Student: What is the target?

Tutor: A Thoeris anti-defense 2-like domain-containing protein from Leptotrichiaceae, possibly just one domain of it. The site is mostly loops, with a little strand and helix.

Student: Here is the target sequence: MTFSEAFTIIREDGAKAMRLPKWNNDVRVKVQNLDGTLCNTHPYLYVESRFGRVPWIPNYVELFAKEWEIV

The starting binder is an antibody Fv, with heavy (HC) and light (LC) chains each numbered sequentially: VH: EVQLVESGGGVVQPGGSLRLSCVASGFSVRNSVMNWVRQAPGKGLEWVAFVAVDPDEKYYAESVRGRFTISRDDSKNTVFLQMDSLRPEDTAIYYCAKEIDPEETRFTGYAFAHWGQGTLVTVSS VL: QSALTQPASVSGSPGQSITISCTGTSSNDIDYVAVSWYRQHPGEAPKAIIFDDSRRPSGISNRFSGSKFGNTASLTISGLQAEDEADYYCAAELSIDNRLFGGGTKVTVL

A model of the two together, with the target as the first chain:
């Protein structure tokens, strides 16, 4: 599916994540919704992997990919 | 400059224990995936273990699982390998290796970007 | 034990191109995972020369190129030089706790 289709799903269901098939098996993108803290004033996307949880900074290859999967 | 310096190798009898240390400089181990890779004399490379950025997330090769423990001390920028119940087949040079950062791989595959010079472990009777 | 098969040795004359293969098994298929390559000169630590099948780290000569077709990855060294004489290893992560190296290939420059 496209990025926008996958993003719509995970934005509406916080139990779900999205990933590209070529990524290592531990890698997924999730939505951090507002949690009422001063450090979290807007929703954002983060990547979860062996490198921990970090804000996701996509590139255009990833954004225009058509093979996004829900996990 | 990234540097990794292993120490703690030596000669030990079968069933013995050793603790290897890897002191890192030029980067923080707390933000890195750190590995041990070994090479028996005249043989190829064998992955041994890694510790993820989460220090409680640890993975081991089948050949060492239950006998070896990887850990790290972020305040000393040091990675450890506790080796227990050592066997003659554990005889090798042990390398500490830093996994390539995810910004470079875009989370596709992995590589050992930086290696130490290794420390020799000999297990003999 | 190695689960990735490499030839034990490959040789070539200066200026020639050589190719080193790295083949998975049916149970350890590398078609769907990224392959990396390492060079090791005698008495030295390994050095990464290819990652993500075909990408070179900064500072690695463009004489080194990688490719993968199906279950076989290949490292090509063009313009072979004496300094290329070393052992070469492929590597792949099949799962988070299953990281394999090939058995290694000794490159000899004639």
């Amino acid at each position: 599916m496209t990025f926008s289709e996958a993003f719509t799903i995970i934005r509406e269901d916080g139990a779900k994540a999205m990933r590209l098939p070529k990524w290592n098996n531990d890698v997924r993108v999730k939505v951090q919704n507002l949690d009422g803290t001063l450090c979290n004033t807007h929703p954002y996307l983060y990547v979860e992997s062996r490198f921990g949880r970090v804000p996701w900074i996509p590139n255009y290859v990833e954004l225009f990919a058509k093979e996004w999967e829900i996990v | 400059e990234v540097q990794l310096v292993e120490s703690g190798g030596g000669v030990v009898q079968p069933g013995g224990s050793l603790r290897l240390s890897c002191v890192a400089s030029g980067f923080s181990v707390r933000n890195s995936v750190m590995n041990w890779v070994r090479q028996a004399p005249g043989k190829g490379l064998e992955w041994v273990a890694f510790v993820a950025v989460d220090p409680d997330e640890k993975y081991y090769a089948e050949s060492v699982r239950g006998r070896f423990t990887i850990s790290r001390d972020d305040s000393k920028n040091t990675v450890f390998l506790q080796m227990d119940s050592l066997r003659p087949e554990d005889t090798a040079i042990y390398y500490c290796a830093k996994e390539i950062d995810p910004e470079e791989t875009r989370f596709t595959g992995y590589a050992f970007a930086h290696w130490g010079q290794g420390t020799l472990v000999t297990v003999s009777s | 034990q190695s689960a990735l098969t490499q030839p034990a040795s490959v040789s070539g004359s200066p200026g020639q191109s050589i190719t080193i293969s790295c083949t998975g098994t049916s149970s350890n298929d590398i078609d769907y995972v990224a392959v990396s390559w390492y060079r090791q000169h005698p008495g030295e630590a390994p050095k990464a020369i290819i990652f993500d099948d075909s990408r070179r780290p900064s500072g690695i000569s463009n004489r080194f190129s990688g490719s993968k077709f199906g279950n076989t990855a290949s490292l090509t060294i063009s313009g072979l030089q004496a300094e290329d004489e070393a052992d070469y290893y492929c590597a792949a992560e099949l799962s988070i706790d299953n990281r394999l190296f090939g058995g290694g290939t000794k490159v000899t420059v004639l």

Where do they meet?

Tutor: Target Arg50 and Phe51 sit against the HC loops, with Arg50 forming salt bridges to HC Glu99 and LC Glu93. HC CDR3 also reaches target Lys22, Trp23 and Asn24. All structures and binding changes here are computed predictions, not measurements. Each candidate is compared with the template, the best design so far.

Student: Does changing HC Val53 to Asp, Pro102 to Ser and Gly109 to Lys leave affinity intact?

Tutor: No, predicted affinity drops sharply. Val53 and Pro102 lie against target Phe51, and Gly109's backbone hydrogen-bonds to target Asn24. Polar replacements may suit that aromatic ring poorly, but the candidate cannot be placed reliably.

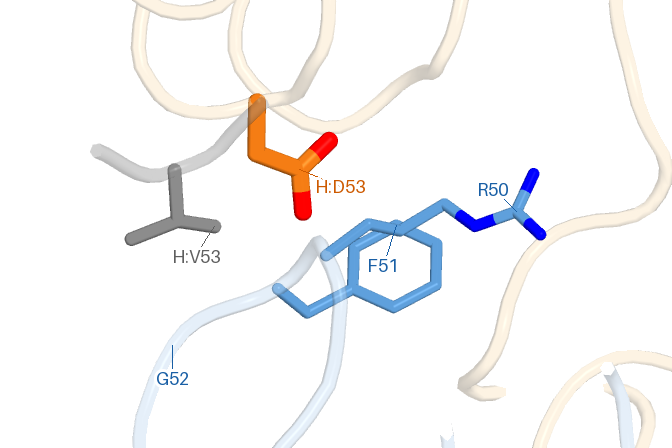
HC Val53 to Asp near target Arg50, Phe51 and Gly52, with the old side chain gray, the new one orange and the target blue. Only one of the repeated predictions is pictured each time, with dashes for its possible hydrogen bonds; only those that persist from model to model count as bonds in the text.

Student: Is the effect of LC Arg55 to Lys, Asn98 to Lys and Arg99 to Tyr positive, negative or null?

Tutor: Null, as modelled. None of the new residues holds a target contact. A like charge near target Arg50 goes and salt bridges to target Lys22 appear, but HC Phe107 leaves target Trp23. The template stays.

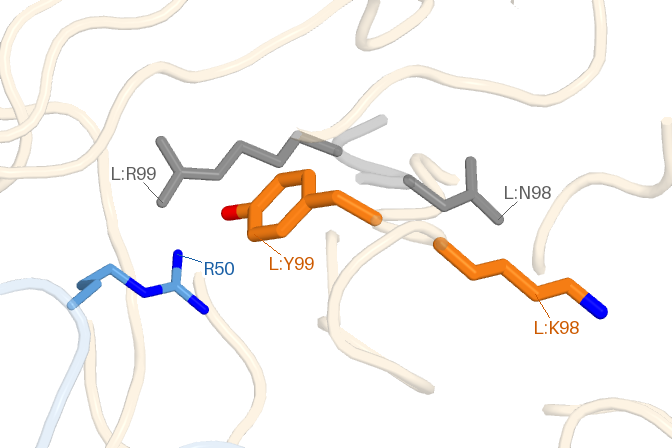
LC Arg99 to Tyr and Asn98 to Lys, with target Arg50.

Student: Evaluate HC Ile100 to Leu with LC Leu94 to Met and Ile96 to Asn.

Tutor: No discernible effect on predicted affinity, so none is kept. Position 100 still only grazes target Phe51. Met94 gains a backbone hydrogen bond to target Asn25 while Asn96 loosens against target Asp26, perhaps an even trade.

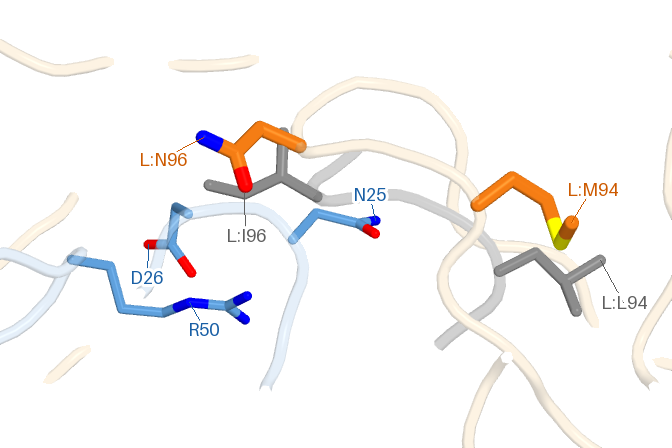
LC Ile96 to Asn and Leu94 to Met, with target Asn25, Asp26 and Arg50.

Student: Is tyrosine in place of HC Val53, Pro102 and Thr108 worth pursuing?

Tutor: No, it is predicted to bind worse. The original residues are compact and rest on target Phe51 or Lys22. Large rings might crowd the site, but no dependable pose emerges to show it.

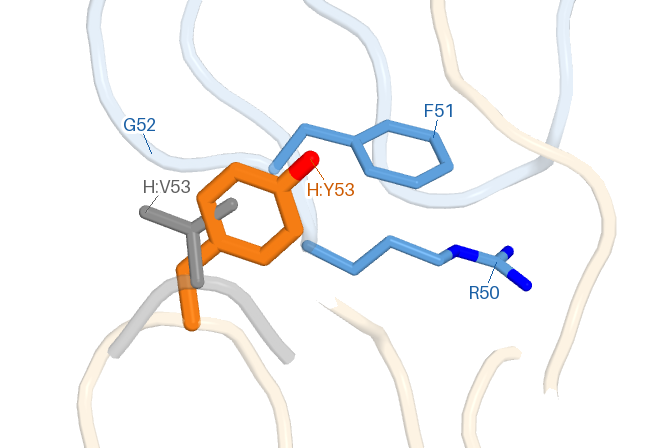
HC Val53 to Tyr, with target Arg50, Phe51 and Gly52.

Student: Should I prioritize LC Asp29 to Thr, Arg55 to Lys and Arg99 to Tyr?

Tutor: No particular reason; computed binding is about the same. Positions 29 and 55 have no stable contact. Again the charge near target Arg50 goes without benefit, despite new hydrogen bonds elsewhere, so that repulsion seems minor.

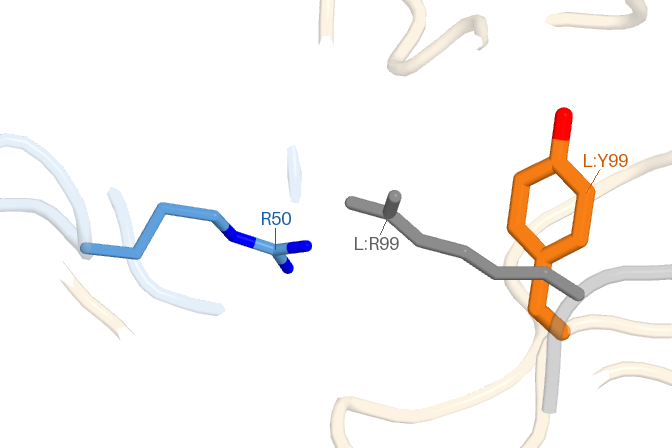
LC Arg99 to Tyr, with target Arg50.

Student: Does HC Pro102 to Ile leave affinity intact?

Tutor: Predicted affinity actually increases, making this the template. Ile keeps the nonpolar contact with target Phe51, and HC Phe107 now also meets target Trp56. Releasing proline's backbone constraint may let CDR3 settle differently.

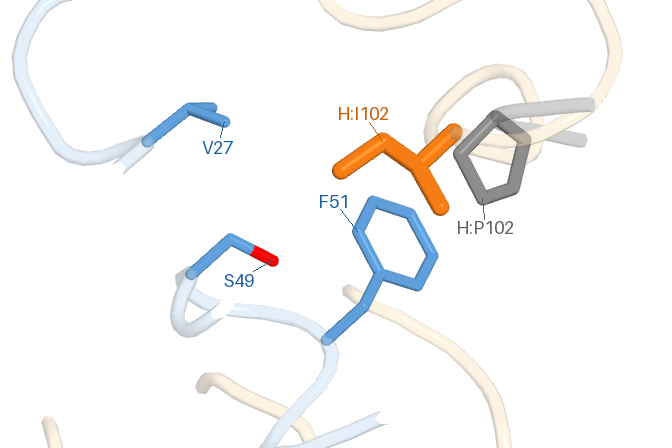
HC Pro102 to Ile, with target Val27, Ser49 and Phe51.

Student: Is the effect of HC Thr108 to Tyr, HC Tyr110 to Leu and LC Ser95 to Asp positive, negative or null?

Tutor: Negative, by prediction. Tyr110 lies across target Asn24, Asp26, Arg50 and Phe51, hydrogen-bonding to Asp26; Leu merely brushes Arg50. Position 108 keeps target Lys22 but loses Trp23. Asp95's new hydrogen bond to target Asn25 apparently cannot compensate.

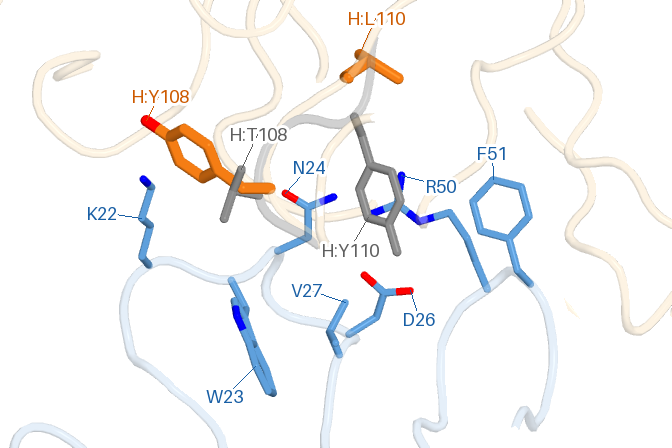
HC Tyr110 to Leu and Thr108 to Tyr, with target Lys22, Trp23, Asn24, Asp26, Arg50 and Phe51.

Student: Evaluate LC Ser95 to Asp alone.

Tutor: Modelled affinity decreases. Like Ser, Asp only skims target Asn25, while HC Phe107 and Tyr110 lose contacts with target Asn24. On this template the cost appears indirect.

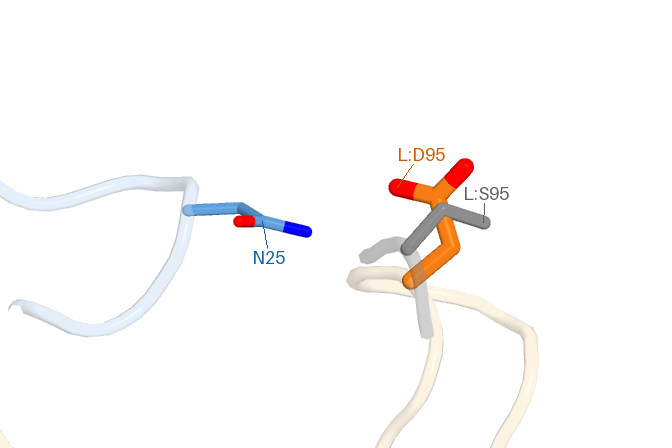
LC Ser95 to Asp, with target Asn25.

Student: Is HC Val53 to Pro, with HC Tyr110 to Leu and LC Ser95 to Thr, worth pursuing?

Tutor: No, it is expected to bind far worse. Proline, which has no amide hydrogen, still touches target Phe51 but loses the backbone hydrogen bond to Arg50. Leu110 loses hold of the target, and Thr95 stays marginal. Either loss could contribute.

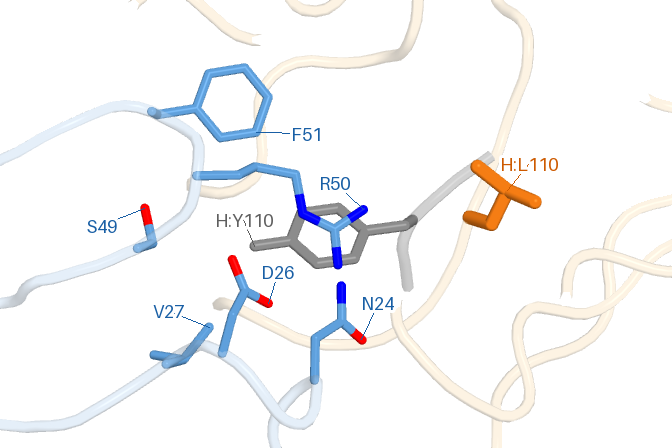
HC Tyr110 to Leu, with target Asn24, Asp26, Arg50 and Phe51.

Student: Should I prioritize HC Glu99 to Tyr, Thr108 to Tyr and Tyr110 to Leu?

Tutor: Yes; predicted binding rises, and this becomes the template. Where Glu99 touches target Phe51, Tyr hydrogen-bonds to Arg50 and rests against both. Leu110 now reaches target Asn24, Arg50 and Phe51, and Tyr108 covers Lys22 and Trp23. The larger ring at 99 may complement the smaller residue at 110, though no candidate isolates it.

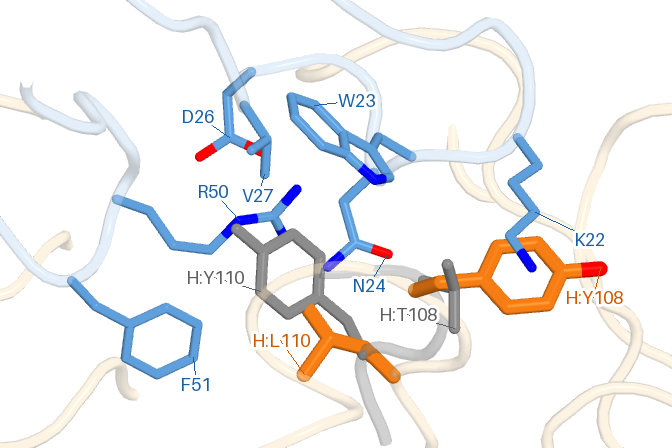
HC Tyr110 to Leu and Thr108 to Tyr, with target Lys22, Trp23, Asn24, Asp26, Arg50 and Phe51.

Student: Does HC Leu110 to Met leave affinity intact?

Tutor: No, computed affinity drops. Met keeps target Arg50 and Phe51 but loses Asn24, and HC Tyr99 no longer lies against Arg50. Branched leucine may brace this cluster better than flexible methionine.

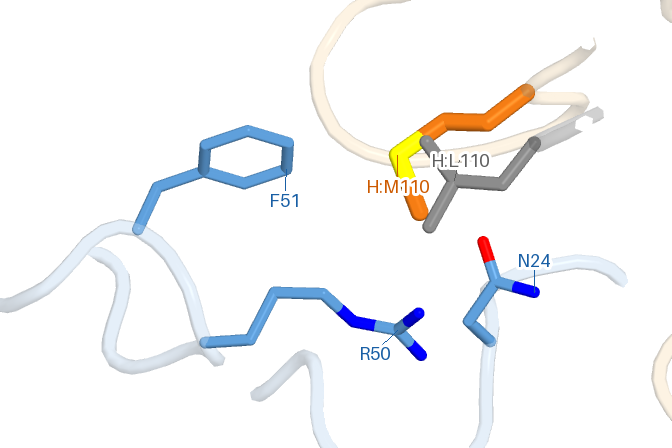
HC Leu110 to Met, with target Asn24, Arg50 and Phe51.

Student: Is the effect of HC Phe107 to Val, HC Gly109 to Asp and LC Tyr32 to Arg positive, negative or null?

Tutor: Negative, in the prediction. Phe107 fills a hydrophobic patch of target Trp23, Val27, Val47 and Trp56, which the shorter Val fails to reach. Positions 107 and 109 both lose hydrogen bonds to target Asn24, while position 32 remains peripheral.

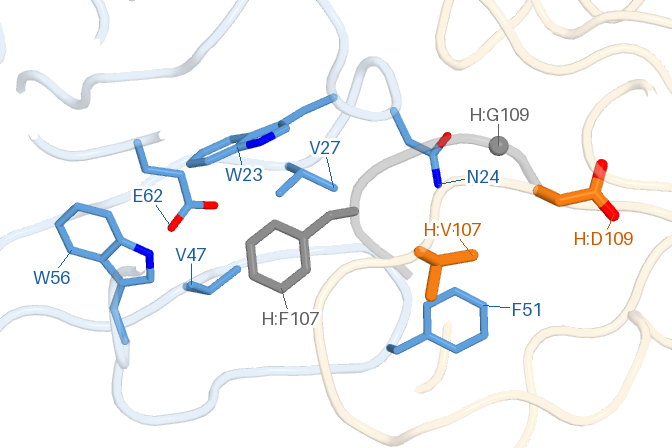
HC Phe107 to Val and Gly109 to Asp, with target Trp23, Asn24, Val27, Val47 and Trp56.

Student: Evaluate HC Leu110 to Arg.

Tutor: Predicted affinity decreases. Arg retains only target Phe51, giving up Asn24 and Arg50. A positive charge beside Arg50 is probably unwelcome, and as with Met, HC Tyr99's packing suffers.

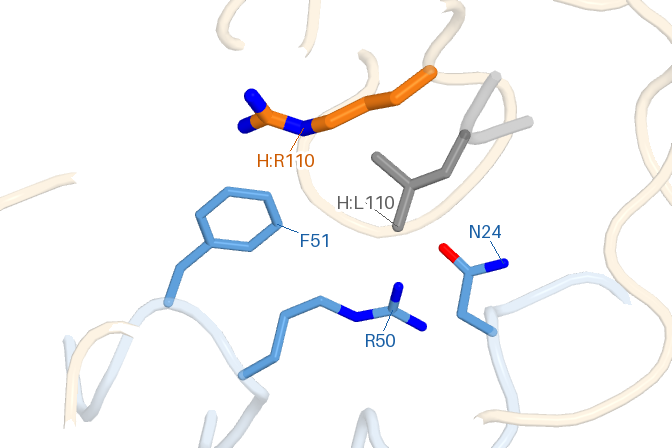
HC Leu110 to Arg, with target Asn24, Arg50 and Phe51.

Student: Is HC Ala52 to Val worth pursuing?

Tutor: No, it is modelled to bind worse. Both residues in this CDR2 position sit against target Arg50, so the contacts do not explain it; space may simply be tight.

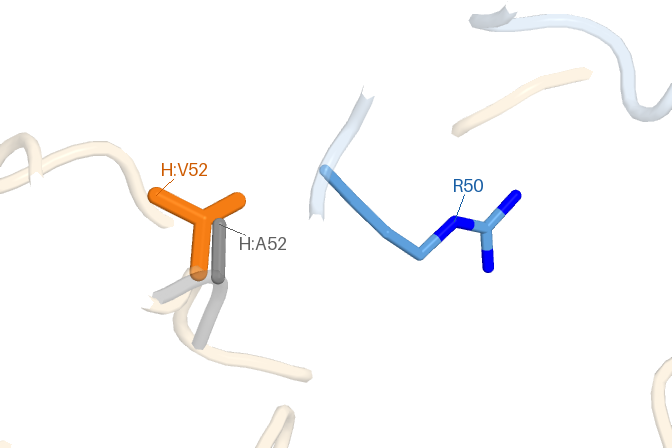
HC Ala52 to Val, with target Arg50.

Student: Should I prioritize HC Phe50 to Lys, HC Phe107 to Val and LC Glu93 to Ala?

Tutor: No; expected binding falls steeply. No trustworthy pose results, but these substitutions replace a ring beside target Arg50 with a like charge, remove its salt-bridge partner Glu93, and shrink the hydrophobic anchor at 107.

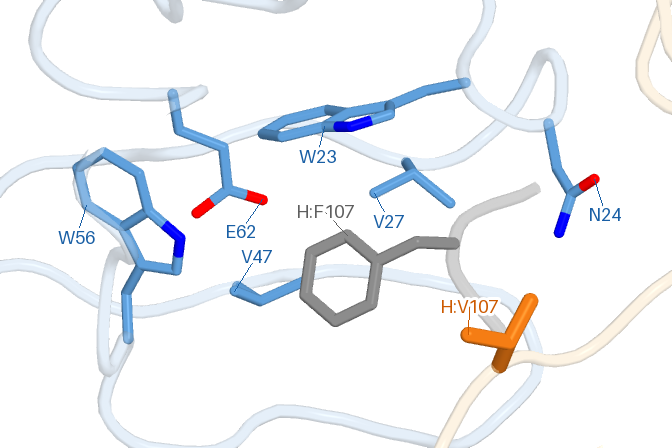
HC Phe107 to Val, laid onto the template's pose, with target Trp23, Asn24, Val27, Val47 and Trp56.

Student: Does HC Arg30 to Ser, with HC Ile102 to Pro and LC Ser95 to Asp, leave affinity intact?

Tutor: Predicted affinity actually increases, so all are kept. Ile102 has drifted off the target in this template, and Pro restores contact with Phe51. Asp95 hydrogen-bonds to target Asn25, HC Arg106 regains a salt bridge to target Glu62, and position 30 makes no lasting contact. Credit cannot be divided, but the earlier results at 102 and 95 suggest that context matters.

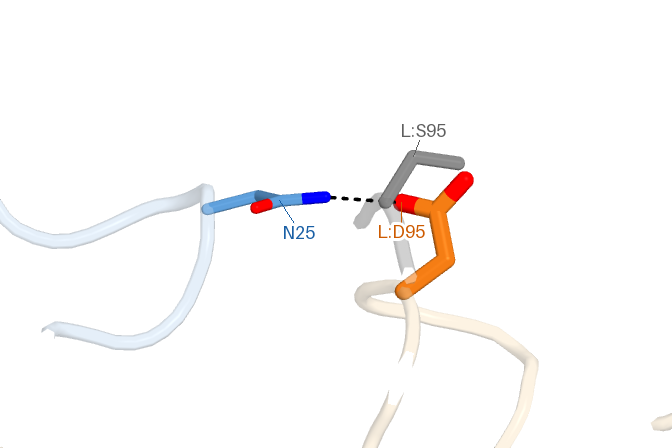
LC Ser95 to Asp, with target Asn25.

Student: Which design is best overall?

Tutor: That last one, predicted to bind far better than the start, with a moderately confident interface. It carries HC Ser30, Tyr99, Tyr108 and Leu110, plus LC Asp95: VH: EVQLVESGGGVVQPGGSLRLSCVASGFSVSNSVMNWVRQAPGKGLEWVAFVAVDPDEKYYAESVRGRFTISRDDSKNTVFLQMDSLRPEDTAIYYCAKYIDPEETRFYGLAFAHWGQGTLVTVSS VL: QSALTQPASVSGSPGQSITISCTGTSSNDIDYVAVSWYRQHPGEAPKAIIFDDSRRPSGISNRFSGSKFGNTASLTISGLQAEDEADYYCAAELDIDNRLFGGGTKVTVL

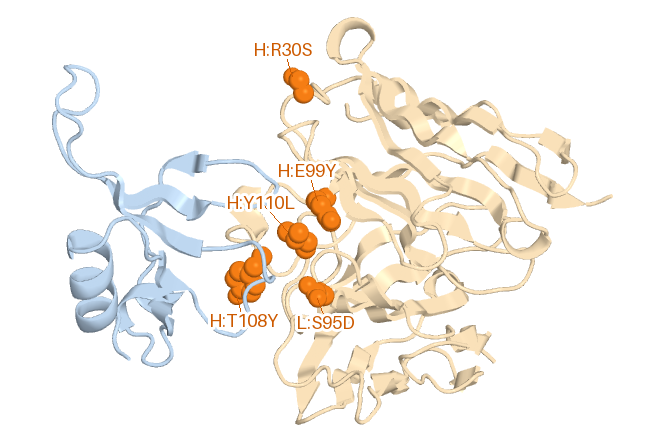
The final complex, with the target pale blue, the binder pale orange and side chains differing from the start as orange spheres.

Student: So what does this target want?

Tutor: The predictions favor enclosing target Arg50 and Phe51 with HC Phe50, small Ala52, Val53 with its backbone hydrogen bond, and Tyr99 paired with Leu110, while LC Glu93 supplies the opposite charge. HC 102 suits nonpolar Pro or Ile, depending on its neighbors. They also favor an aromatic HC 107 on the hydrophobic patch, Gly109 by target Asn24, Tyr108 over Lys22 and Trp23, and Arg106 toward Glu62. Avoid extra bulk at HC 52, Met or Arg at 110, and combinations that disturb 53, shrink 107 or add positive charge beside target Arg50.